Client: What is the target, and where is the site?

Consultant: It is a YCII-related domain-containing protein from Pseudomonadota, possibly just one domain. The site spans Lys29 to Gly33, the helical residues Ala36, Glu39, His40 and Glu43, and Arg98 to Ala101.

Client: The target sequence is: MSQNSWQEHINHVTAKGVLAKPLYVIFTKPANGLDAVREHLAEHLRYQKDLEARGITFGAGPFANDSETEWSGEGMVIVRAASMQEARALAEADPMHRSGARTFLVRPWLLNEGSYTVTVRYSEPFRTVT

The starting antibody Fv, numbered sequentially along each chain, is: VH: DVQLQESGPSLVKPSQTLSLTCSVTGDSITNDGWSWIRKFPGNRLEYMGYVNIEGRSRYNPSLKSRISITRDTSKNQYYLDLNSVTTEDTATYYCANFNLYYWGQGTLVTVSA VL: DIVLTQSPATLSVTPGNSVSLSCRASQSIYSDLHWYQQKSHESPRLLIKFANTLASGIPSRFSGSGSGTDFTLSINSVETEDFGMYFCQQSYIALRTFGGGTKLEIK

In silico complex, binder last:
């Protein structure tokens, strides 16, 4: 039954003029205590920087708890990938997941709406993105 | 301070199940992952597996489906069950946290008829 | 599966001399390699974490080096309490493995 087809959904929203960018969200959480997470943090950050430099990372960051008073060790990484299989392989290669410090769940996500603005000023030494 | 102590039989007959308990004090077992390690005669160490903070376990493939690691959060204990033992399972068994920073004192289990 | 190969199997040394113990991994494990000491009738004791970081309470005569596949534990001026077994252990993957051990004994 094609009425729930993911590709037909993409085609439909594309025809409406939205971005319709396919992305993958990697949700990640501690698996063997926060000490294990902290012990592997430097390796993880190097891996994430590598993914960003290669143009794979769309965005990444931690979650706060609901009261916004602390970080519980949870986060997400949004990646550009050709498939769930590729996105899952990127998650499995993360030192946090490889070492067992964290577990993950990958979900396909379609980015339809949003915006940002880049300002370039010739007489100032900096640029801004909003 | 986290402290771990192994308990269980010191002698098990071949083909039986070896069952050990690790009692954890000084922290809740829900805050860490927990491992079993054994040392054979001849001083070789083997990592057997662990149970994570959600109670899910992973095992050394060399133990195939003979091993089970479980926990009871109400007793602050976790367990090793090793099925169908042979004399080659004679070893000193240790419990430890996931990072292997805290170890129990070890318990010698001899498998003999 | 990550295999850690330790050499030599046995190392005889006169107290006061310095020694180096080798651990080689079957694949790159970056710096996810730890060193343990085990004396007779004792539990393993962490000496070095992440290749080169001295664990709390460990004497400064112990040091670690290496990355990738080749790792070294060094003991400067061996003391009589240093005799025993030494193991390397990897944390690169969740299912840990240990090296076969090096026995440090008095010459």
């Amino acid at each position: 039954m094609s009425q729930n087809s993911w590709q037909e959904h993409i085609n439909h929203v594309t025809a409406k003029g939205v971005l319709a960018k396919p992305l993958y969200v990697i949700f990640t959480k501690p698996a063997n205590g926060l000490d294990a997470v902290r012990e592997h943090l430097a390796e993880h950050l190097r891996y994430q920087k590598d993914l960003e430099a290669r143009g794979i990372t769309f965005g990444a960051g931690p979650f706060a708890n609901d009261s916004e008073t602390e970080w519980s060790g949870e986060g997400m990484v949004i990646v550009r990938a050709a498939s769930m299989q590729e996105a899952r392989a990127l998650a499995e290669a993360d030192p946090m997941h490889r070492s067992g410090a964290r577990t993950f769940l990958v979900r396909p996500w379609l980015l339809n709406e949003g915006s940002y603005t880049v300002t370039v000023r010739y007489s100032e030494p900096f640029r801004t993105v909003t | 301070d986290v402290q771990l102590q192994e308990s269980g039989p010191s002698l098990v007959k071949p083909s039986q199940t070896l069952s050990l308990t690790c009692s954890v004090t000084g922290d809740s077992i829900t805050n860490d992952g927990w491992s079993w390690i054994r040392k054979f005669p001849g001083n070789r160490l083997e990592y057997m597996g662990y149970v994570n903070i959600e109670g899910r376990s992973r095992y050394n493939p060399s133990l195939k489906s003979r091993i089970s690691i479980t926990r009871d959060t109400s007793k602050n204990q976790y367990y090793l069950d090793l099925n169908s033992v042979t004399t080659e399972d004679t070893a000193t068994y240790y419990c430890a946290n996931f990072n292997l920073y805290y170890w129990g004192q070890g318990t010698l289990v001899t498998v003999s008829a | 599966d990550i295999v850690l190969t330790q050499s030599p199997a046995t190392l005889s040394v006169t107290p006061g001399n310095s020694v180096s113990l080798s651990c080689r991994a079957s694949q790159s494990i970056y710096s996810d390699l730890h060193w343990y000491q085990q004396k007779s009738h004792e539990s393993p004791r962490l000496l070095i974490k992440f290749a080169n970081t001295l664990a709390s309470g460990i004497p400064s005569r112990f040091s670690g080096s290496g990355s990738g596949t080749d790792f070294t534990l060094s003991i400067n001026s061996v003391e009589t309490e240093d005799f025993g077994m030494y193991f390397c252990q990897q944390s690169y993957i969740a299912l840990r493995t240990f090296g076969g051990g090096t026995k440090l004994e008095i010459k």

Consultant: All structures and outcomes here are computed, and none is confirmed by experiment.

Client: How does the trial of heavy-chain Y50S, V51H and I53W compare with the starting sequence?

Consultant: It falls short in predicted affinity. Heavy-chain Ser50 loses the tyrosine's packing against target Asn32, while His51, like the valine, only grazes that residue. Heavy-chain Trp53 keeps the backbone hydrogen bond to target Ala31 and adds contacts with Pro30, Gly33 and Leu34, but leaves Asn32. Uncovering target Asn32 may outweigh those gains.

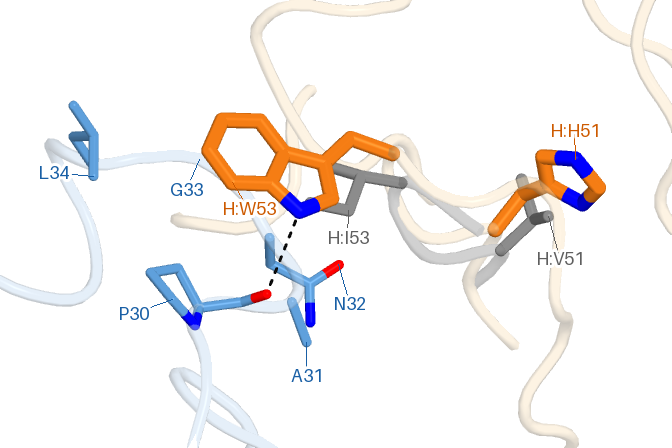
Heavy-chain I53W and V51H beside target Pro30 to Leu34, with old side chains gray, new ones orange and target residues blue. These views use one predicted model apiece and draw its polar contacts as dashes; the description keeps to bonds found in a majority of the models.

Client: Are heavy-chain Y101K with light-chain D32S and Y92F harmful or helpful?

Consultant: Neither; the prediction is roughly neutral. Heavy-chain Lys101 loses the hydrogen bond to target Glu39. Light-chain Ser32 gives up a salt bridge with target Arg98 but also removes a negative charge near Glu43, effects that may cancel. Light-chain Phe92 holds target Arg98 as the tyrosine does.

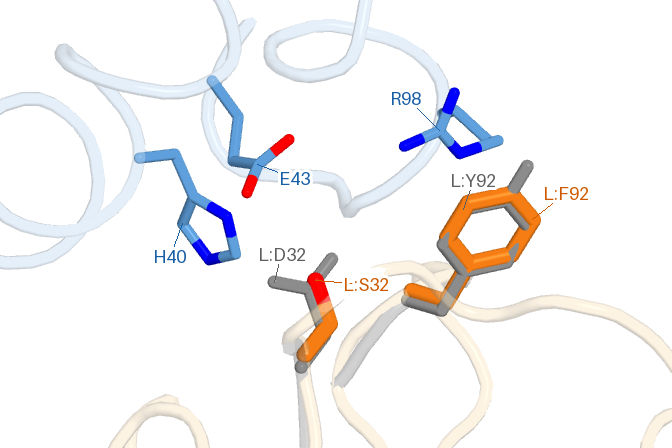
Light-chain Y92F and D32S with target His40, Glu43 and Arg98.

Client: Do heavy-chain F98N with light-chain K49Y and A94E improve or worsen binding?

Consultant: They greatly worsen predicted binding, leaving no reliable placement on the target. In the parent sequence, heavy-chain Phe98 rests against target Asn32, Ala36 and Gly100, light-chain Lys49 pairs with target Glu39, and light-chain Ala94 bonds to the backbone of target Arg98. Losing the ring or the salt bridge could each be costly.

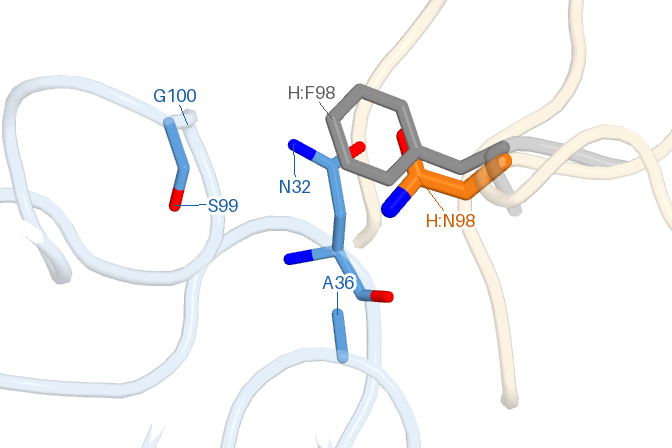
Heavy-chain F98N laid onto the parent pose, near target Asn32, Ala36, Ser99 and Gly100.

Client: Are heavy-chain D32L and F98L with light-chain S91W likely to be harmful?

Consultant: Yes, likely very harmful, with no trustworthy complex predicted. Heavy-chain Asp32 originally skims target Asn32 and Gly33, and light-chain Ser91 skims target His40 and Ser99. Greasy replacements may crowd these polar spots, while leucine lacks the flat face of heavy-chain Phe98.

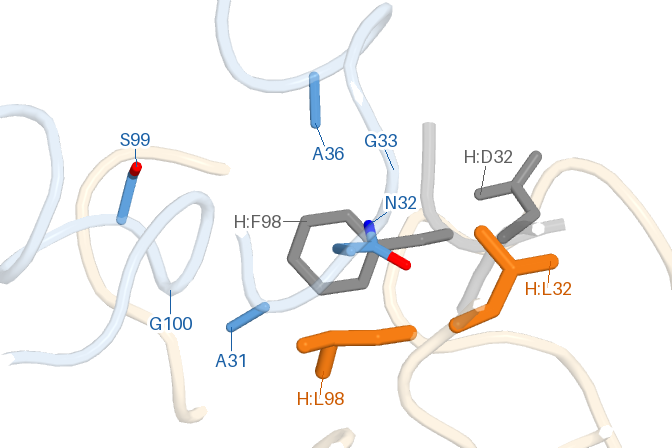
Heavy-chain F98L and D32L with target Ala31 to Gly33, Ala36, Ser99 and Gly100.

Client: Describe the change from heavy-chain D32N and N99T with light-chain D32N.

Consultant: Predicted affinity rises, and this becomes the parent sequence. Light-chain Asn32 trades the salt bridge with target Arg98 for a hydrogen bond to Glu43, plausibly turning repulsion into attraction. Heavy-chain Thr99 settles against target Ala36, which the asparagine only brushes. Heavy-chain Asn32 remains peripheral, but neighboring Gly33 gains a backbone hydrogen bond with target Asn32. No single edit can take the credit.

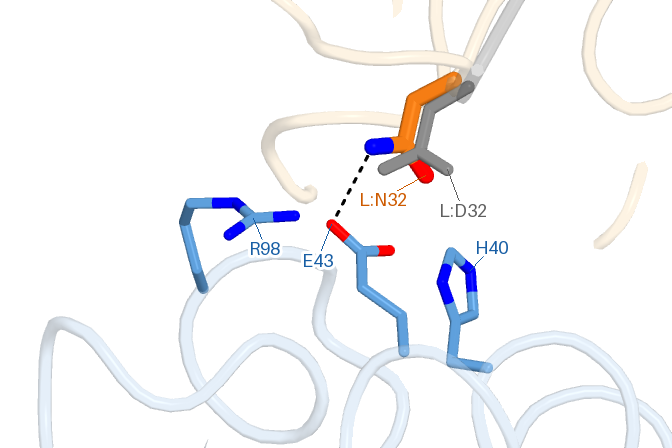
Light-chain D32N with target His40, Glu43 and Arg98.

Client: How does heavy-chain F98H with light-chain Y92M compare with the parent sequence?

Consultant: It falls far short in the prediction. Heavy-chain His98 still meets target Asn32 and Gly100 but loses Ala36, perhaps because a smaller, polar ring covers that methyl group poorly. Light-chain Met92 preserves the tyrosine's contacts with target Arg98, though it may still share the blame.

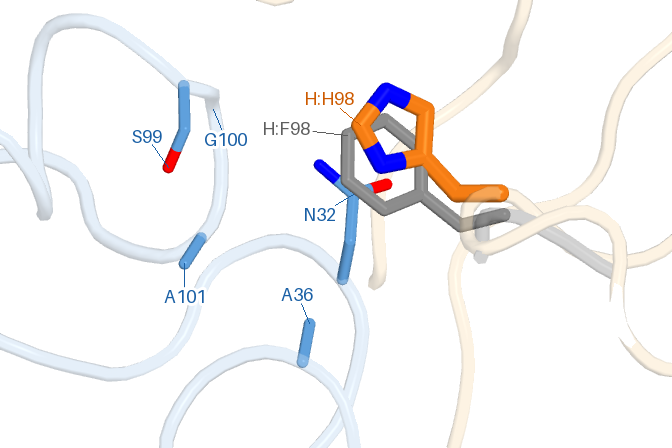
Heavy-chain F98H among target Asn32, Ala36 and Ser99 to Ala101.

Client: Are light-chain Y30G and R96K harmful or helpful?

Consultant: Helpful, by prediction, so both join the parent sequence. Light-chain Gly30 loses the tyrosine's faint contact with target Glu43, and light-chain Lys96 drops the arginine's hydrogen bond to the backbone of target Ser99. Neither new residue touches the target consistently, so the contacts do not explain the gain.

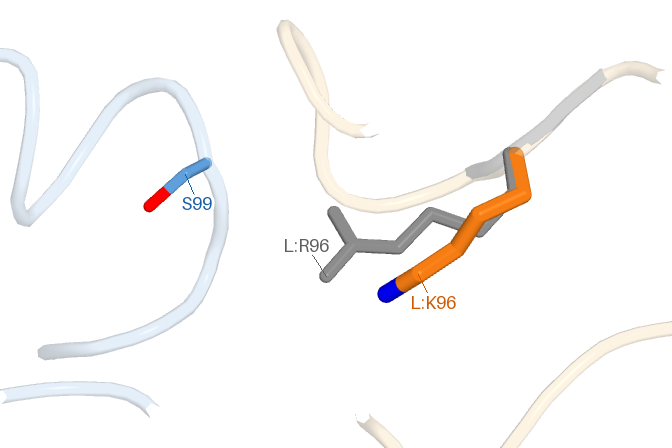
Light-chain R96K near target Ser99.

Client: Do heavy-chain T99N and light-chain Y92F improve or worsen binding?

Consultant: Neither; predicted binding looks unchanged, and the parent sequence stays. The restored heavy-chain Asn99 now lies against target Ala36 as threonine does, suggesting that threonine is not essential to the earlier gain. Light-chain Phe92 retains its packing and backbone hydrogen bond with target Arg98, neither of which needs a hydroxyl.

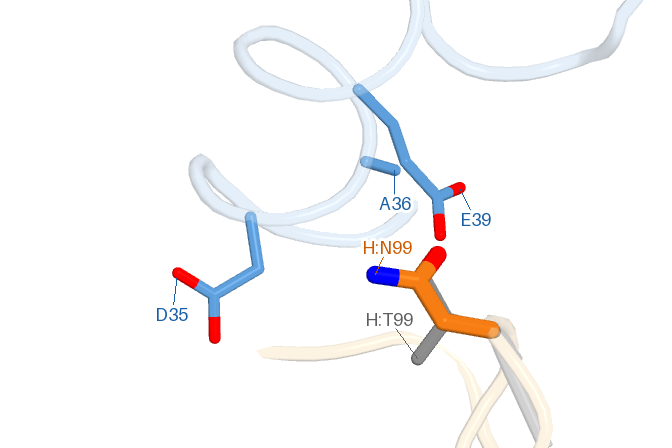
Heavy-chain T99N with target Asp35, Ala36 and Glu39.

Client: Are heavy-chain G33P and Y101K likely to be harmful?

Consultant: Yes, severely so in the prediction, which finds no convincing pose. In the parent sequence, heavy-chain Gly33 bonds backbone to backbone with target Asn32, and heavy-chain Tyr101 bonds to and leans on target Glu39. Y101K appears earlier in a neutral trial, so suspicion falls on proline, which restricts the backbone and has no amide hydrogen to donate.

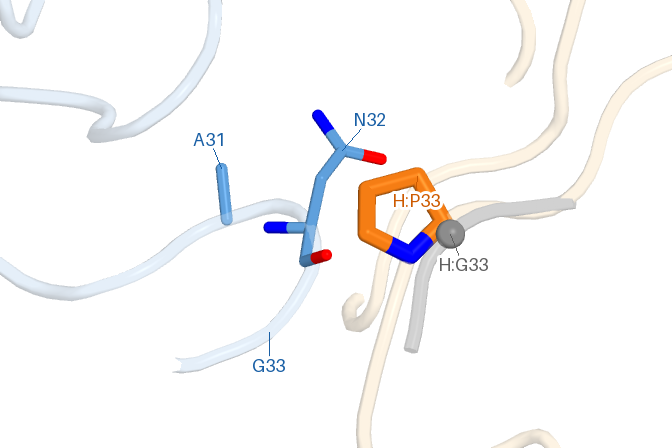
Heavy-chain G33P laid onto the parent pose, beside target Ala31, Asn32 and Gly33.

Client: Describe the change from heavy-chain F98Y and light-chain Y92I.

Consultant: Predicted affinity falls. Heavy-chain Tyr98 keeps target Asn32 and Ala36 but exchanges packing on Gly100 for a hydrogen bond to the Ser99 backbone. Light-chain Ile92 still rests on target Arg98, while its backbone bond moves from Arg98 to Ser99. The added hydroxyl or the lost ring may disturb the fit here.

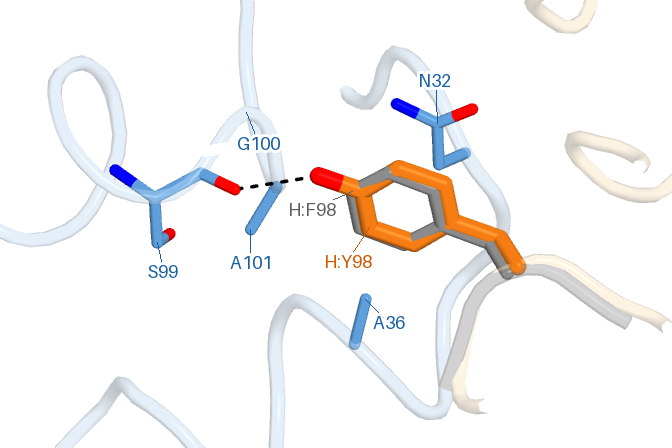
Heavy-chain F98Y among target Asn32, Ala36 and Ser99 to Ala101.

Client: How does heavy-chain N52L with light-chain Y92H compare with the parent sequence?

Consultant: It is predicted to bind less well. Heavy-chain Leu52 stays marginal to target Ala31 and Asn32, and now brushes Thr103. Light-chain His92 keeps its hold on target Arg98 and adds a hydrogen bond, while light-chain Ile93 gains packing there. These extra contacts leave the decline unexplained.

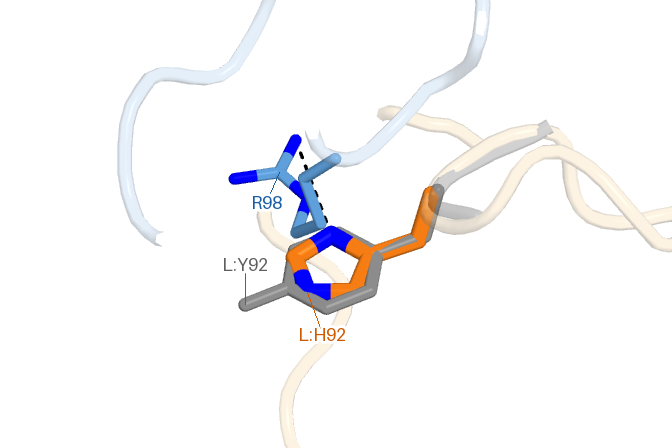
Light-chain Y92H beside target Arg98.

Client: Are heavy-chain I53V and light-chain A94S harmful or helpful?

Consultant: Neither; they are modelled as roughly neutral and are not kept. Heavy-chain Val53, also branched and nonpolar, preserves the packing against target Ala31 and Asn32 and the backbone bond to Ala31. Light-chain Ser94 keeps the backbone bond to target Arg98 and adds one to Ser99, without evident benefit.

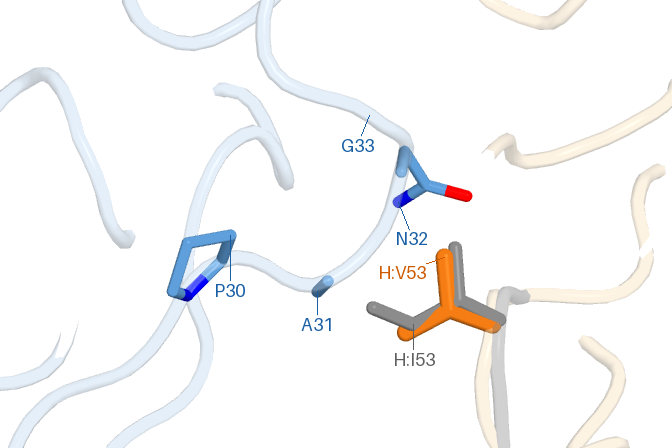
Heavy-chain I53V beside target Pro30 to Gly33.

Client: Do heavy-chain N31W with light-chain K49L and S91E improve or worsen binding?

Consultant: They sharply worsen predicted binding, and no dependable pose emerges. Light-chain Leu49 cannot form the lysine's salt bridge with target Glu39. Light-chain Glu91 brings charge where serine lightly meets target His40 and Ser99, and heavy-chain Trp31 adds bulk where asparagine grazes target Gly33. Any of these could be responsible.

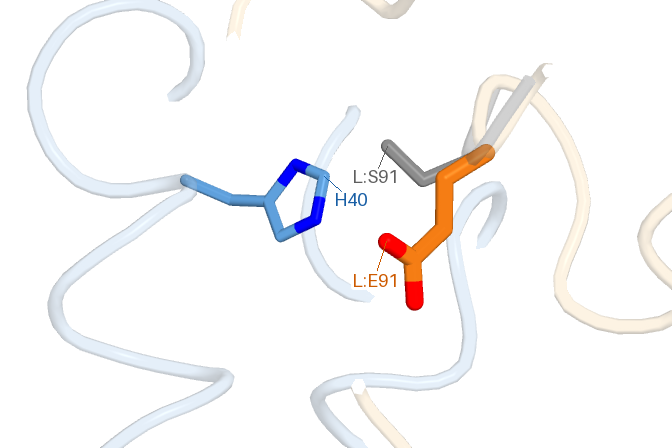
Light-chain S91E laid onto the parent pose, near target His40.

Client: Are heavy-chain S57A and T99N with light-chain Y92F likely to be harmful?

Consultant: No, the prediction is neutral, and the parent sequence stands. Heavy-chain Asn99 and light-chain Phe92 again preserve the contacts with target Ala36 and Arg98, respectively. That pair is neutral by itself, so S57A appears to matter little, as expected where neither serine nor alanine steadily reaches the target.

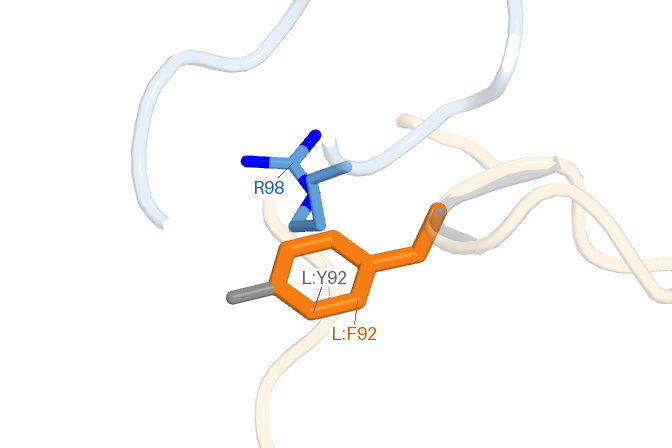
Light-chain Y92F against target Arg98.

Client: Describe the change from heavy-chain G33W and Y50R.

Consultant: Predicted affinity falls steeply, and the antibody sits differently. Heavy-chain Trp33 keeps a backbone bond to target Asn32, spreads over Asn32, Ala36, Glu39, His40 and Ala101, and bonds to the Ser99 backbone. Heavy-chain Arg50 abandons the tyrosine's packing on target Asn32 for a salt bridge with Glu39. These contacts probably come at the expense of the original fit.

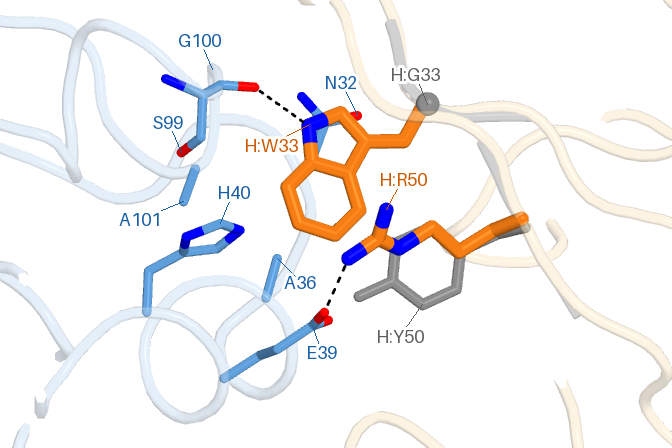
Heavy-chain G33W and Y50R, with the old binder laid onto the new pose, near target Asn32, Ala36, Glu39, His40 and Ser99 to Ala101.

Client: How does heavy-chain G33S and N52R with light-chain Y92R compare with the parent sequence?

Consultant: It falls far below in predicted affinity, with no credible docking. Heavy-chain Ser33 adds a side chain where glycine bonds to target Asn32, and heavy-chain Arg52 adds bulk where asparagine skims target Ala31 and Asn32. Light-chain Arg92 replaces a ring lying on target Arg98 with a like charge. Crowding and repulsion are both plausible.

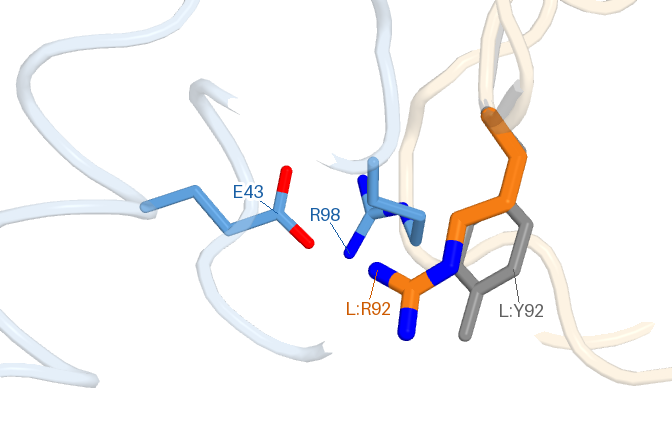
Light-chain Y92R laid onto the parent pose, near target Glu43 and Arg98.

Client: Are heavy-chain T99N and Y101K with light-chain Y92F harmful or helpful?

Consultant: Neither; predicted affinity holds steady. Heavy-chain Lys101 loses the tyrosine's hydrogen bond and packing with target Glu39, but heavy-chain Asn99 moves from target Ala36 to supply both, possibly compensating. Light-chain Phe92 maintains its contacts with target Arg98.

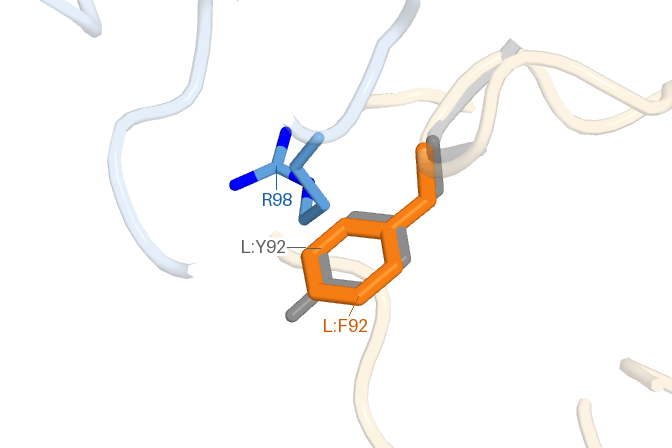
Light-chain Y92F next to target Arg98.

Client: Which design is best overall?

Consultant: The one carrying heavy-chain D32N and N99T with light-chain Y30G, D32N and R96K. It is predicted to bind better than the start, with moderate confidence in the interface.

Its sequence is: VH: DVQLQESGPSLVKPSQTLSLTCSVTGDSITNNGWSWIRKFPGNRLEYMGYVNIEGRSRYNPSLKSRISITRDTSKNQYYLDLNSVTTEDTATYYCANFTLYYWGQGTLVTVSA VL: DIVLTQSPATLSVTPGNSVSLSCRASQSIGSNLHWYQQKSHESPRLLIKFANTLASGIPSRFSGSGSGTDFTLSINSVETEDFGMYFCQQSYIALKTFGGGTKLEIK

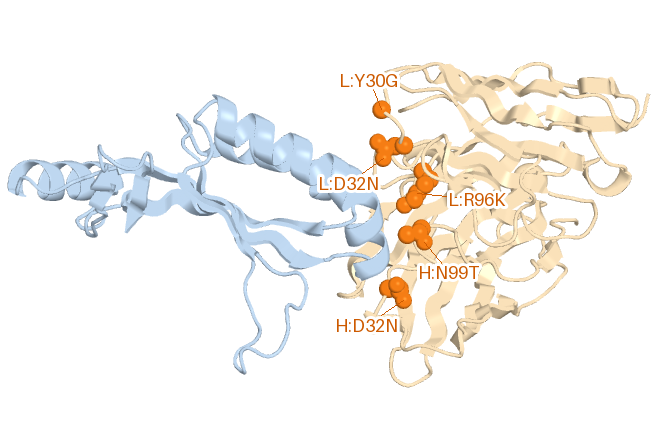
The final complex, with the target pale blue, the binder pale orange and side chains that differ from the start as orange spheres.

Client: What does this target want from a binder?

Consultant: Around target Ala31 and Asn32, the predictions favor heavy-chain glycine at 33 for close backbone bonding, tyrosine at 50, and isoleucine or valine at 53, with heavy-chain Glu54 pairing with target Lys29. They favor heavy-chain Phe98 across target Asn32, Ala36 and Gly100, with threonine or asparagine at heavy-chain 99.

On the acidic helix, they favor light-chain Lys49 opposite target Glu39, light-chain Phe50 against target Glu39 and His40, and a neutral hydrogen-bond donor at light-chain 32 facing target Glu43. Heavy-chain Tyr101 appears replaceable. At target Arg98, they favor tyrosine or phenylalanine at light-chain 92 and a small residue at light-chain 94, both bonding through the backbone.

They argue against replacing heavy-chain Gly33, Tyr50 or Phe98, removing the charge of light-chain Lys49, and putting bulk or charge at light-chain 91. Those edits always come alongside others, so each warning remains an inference.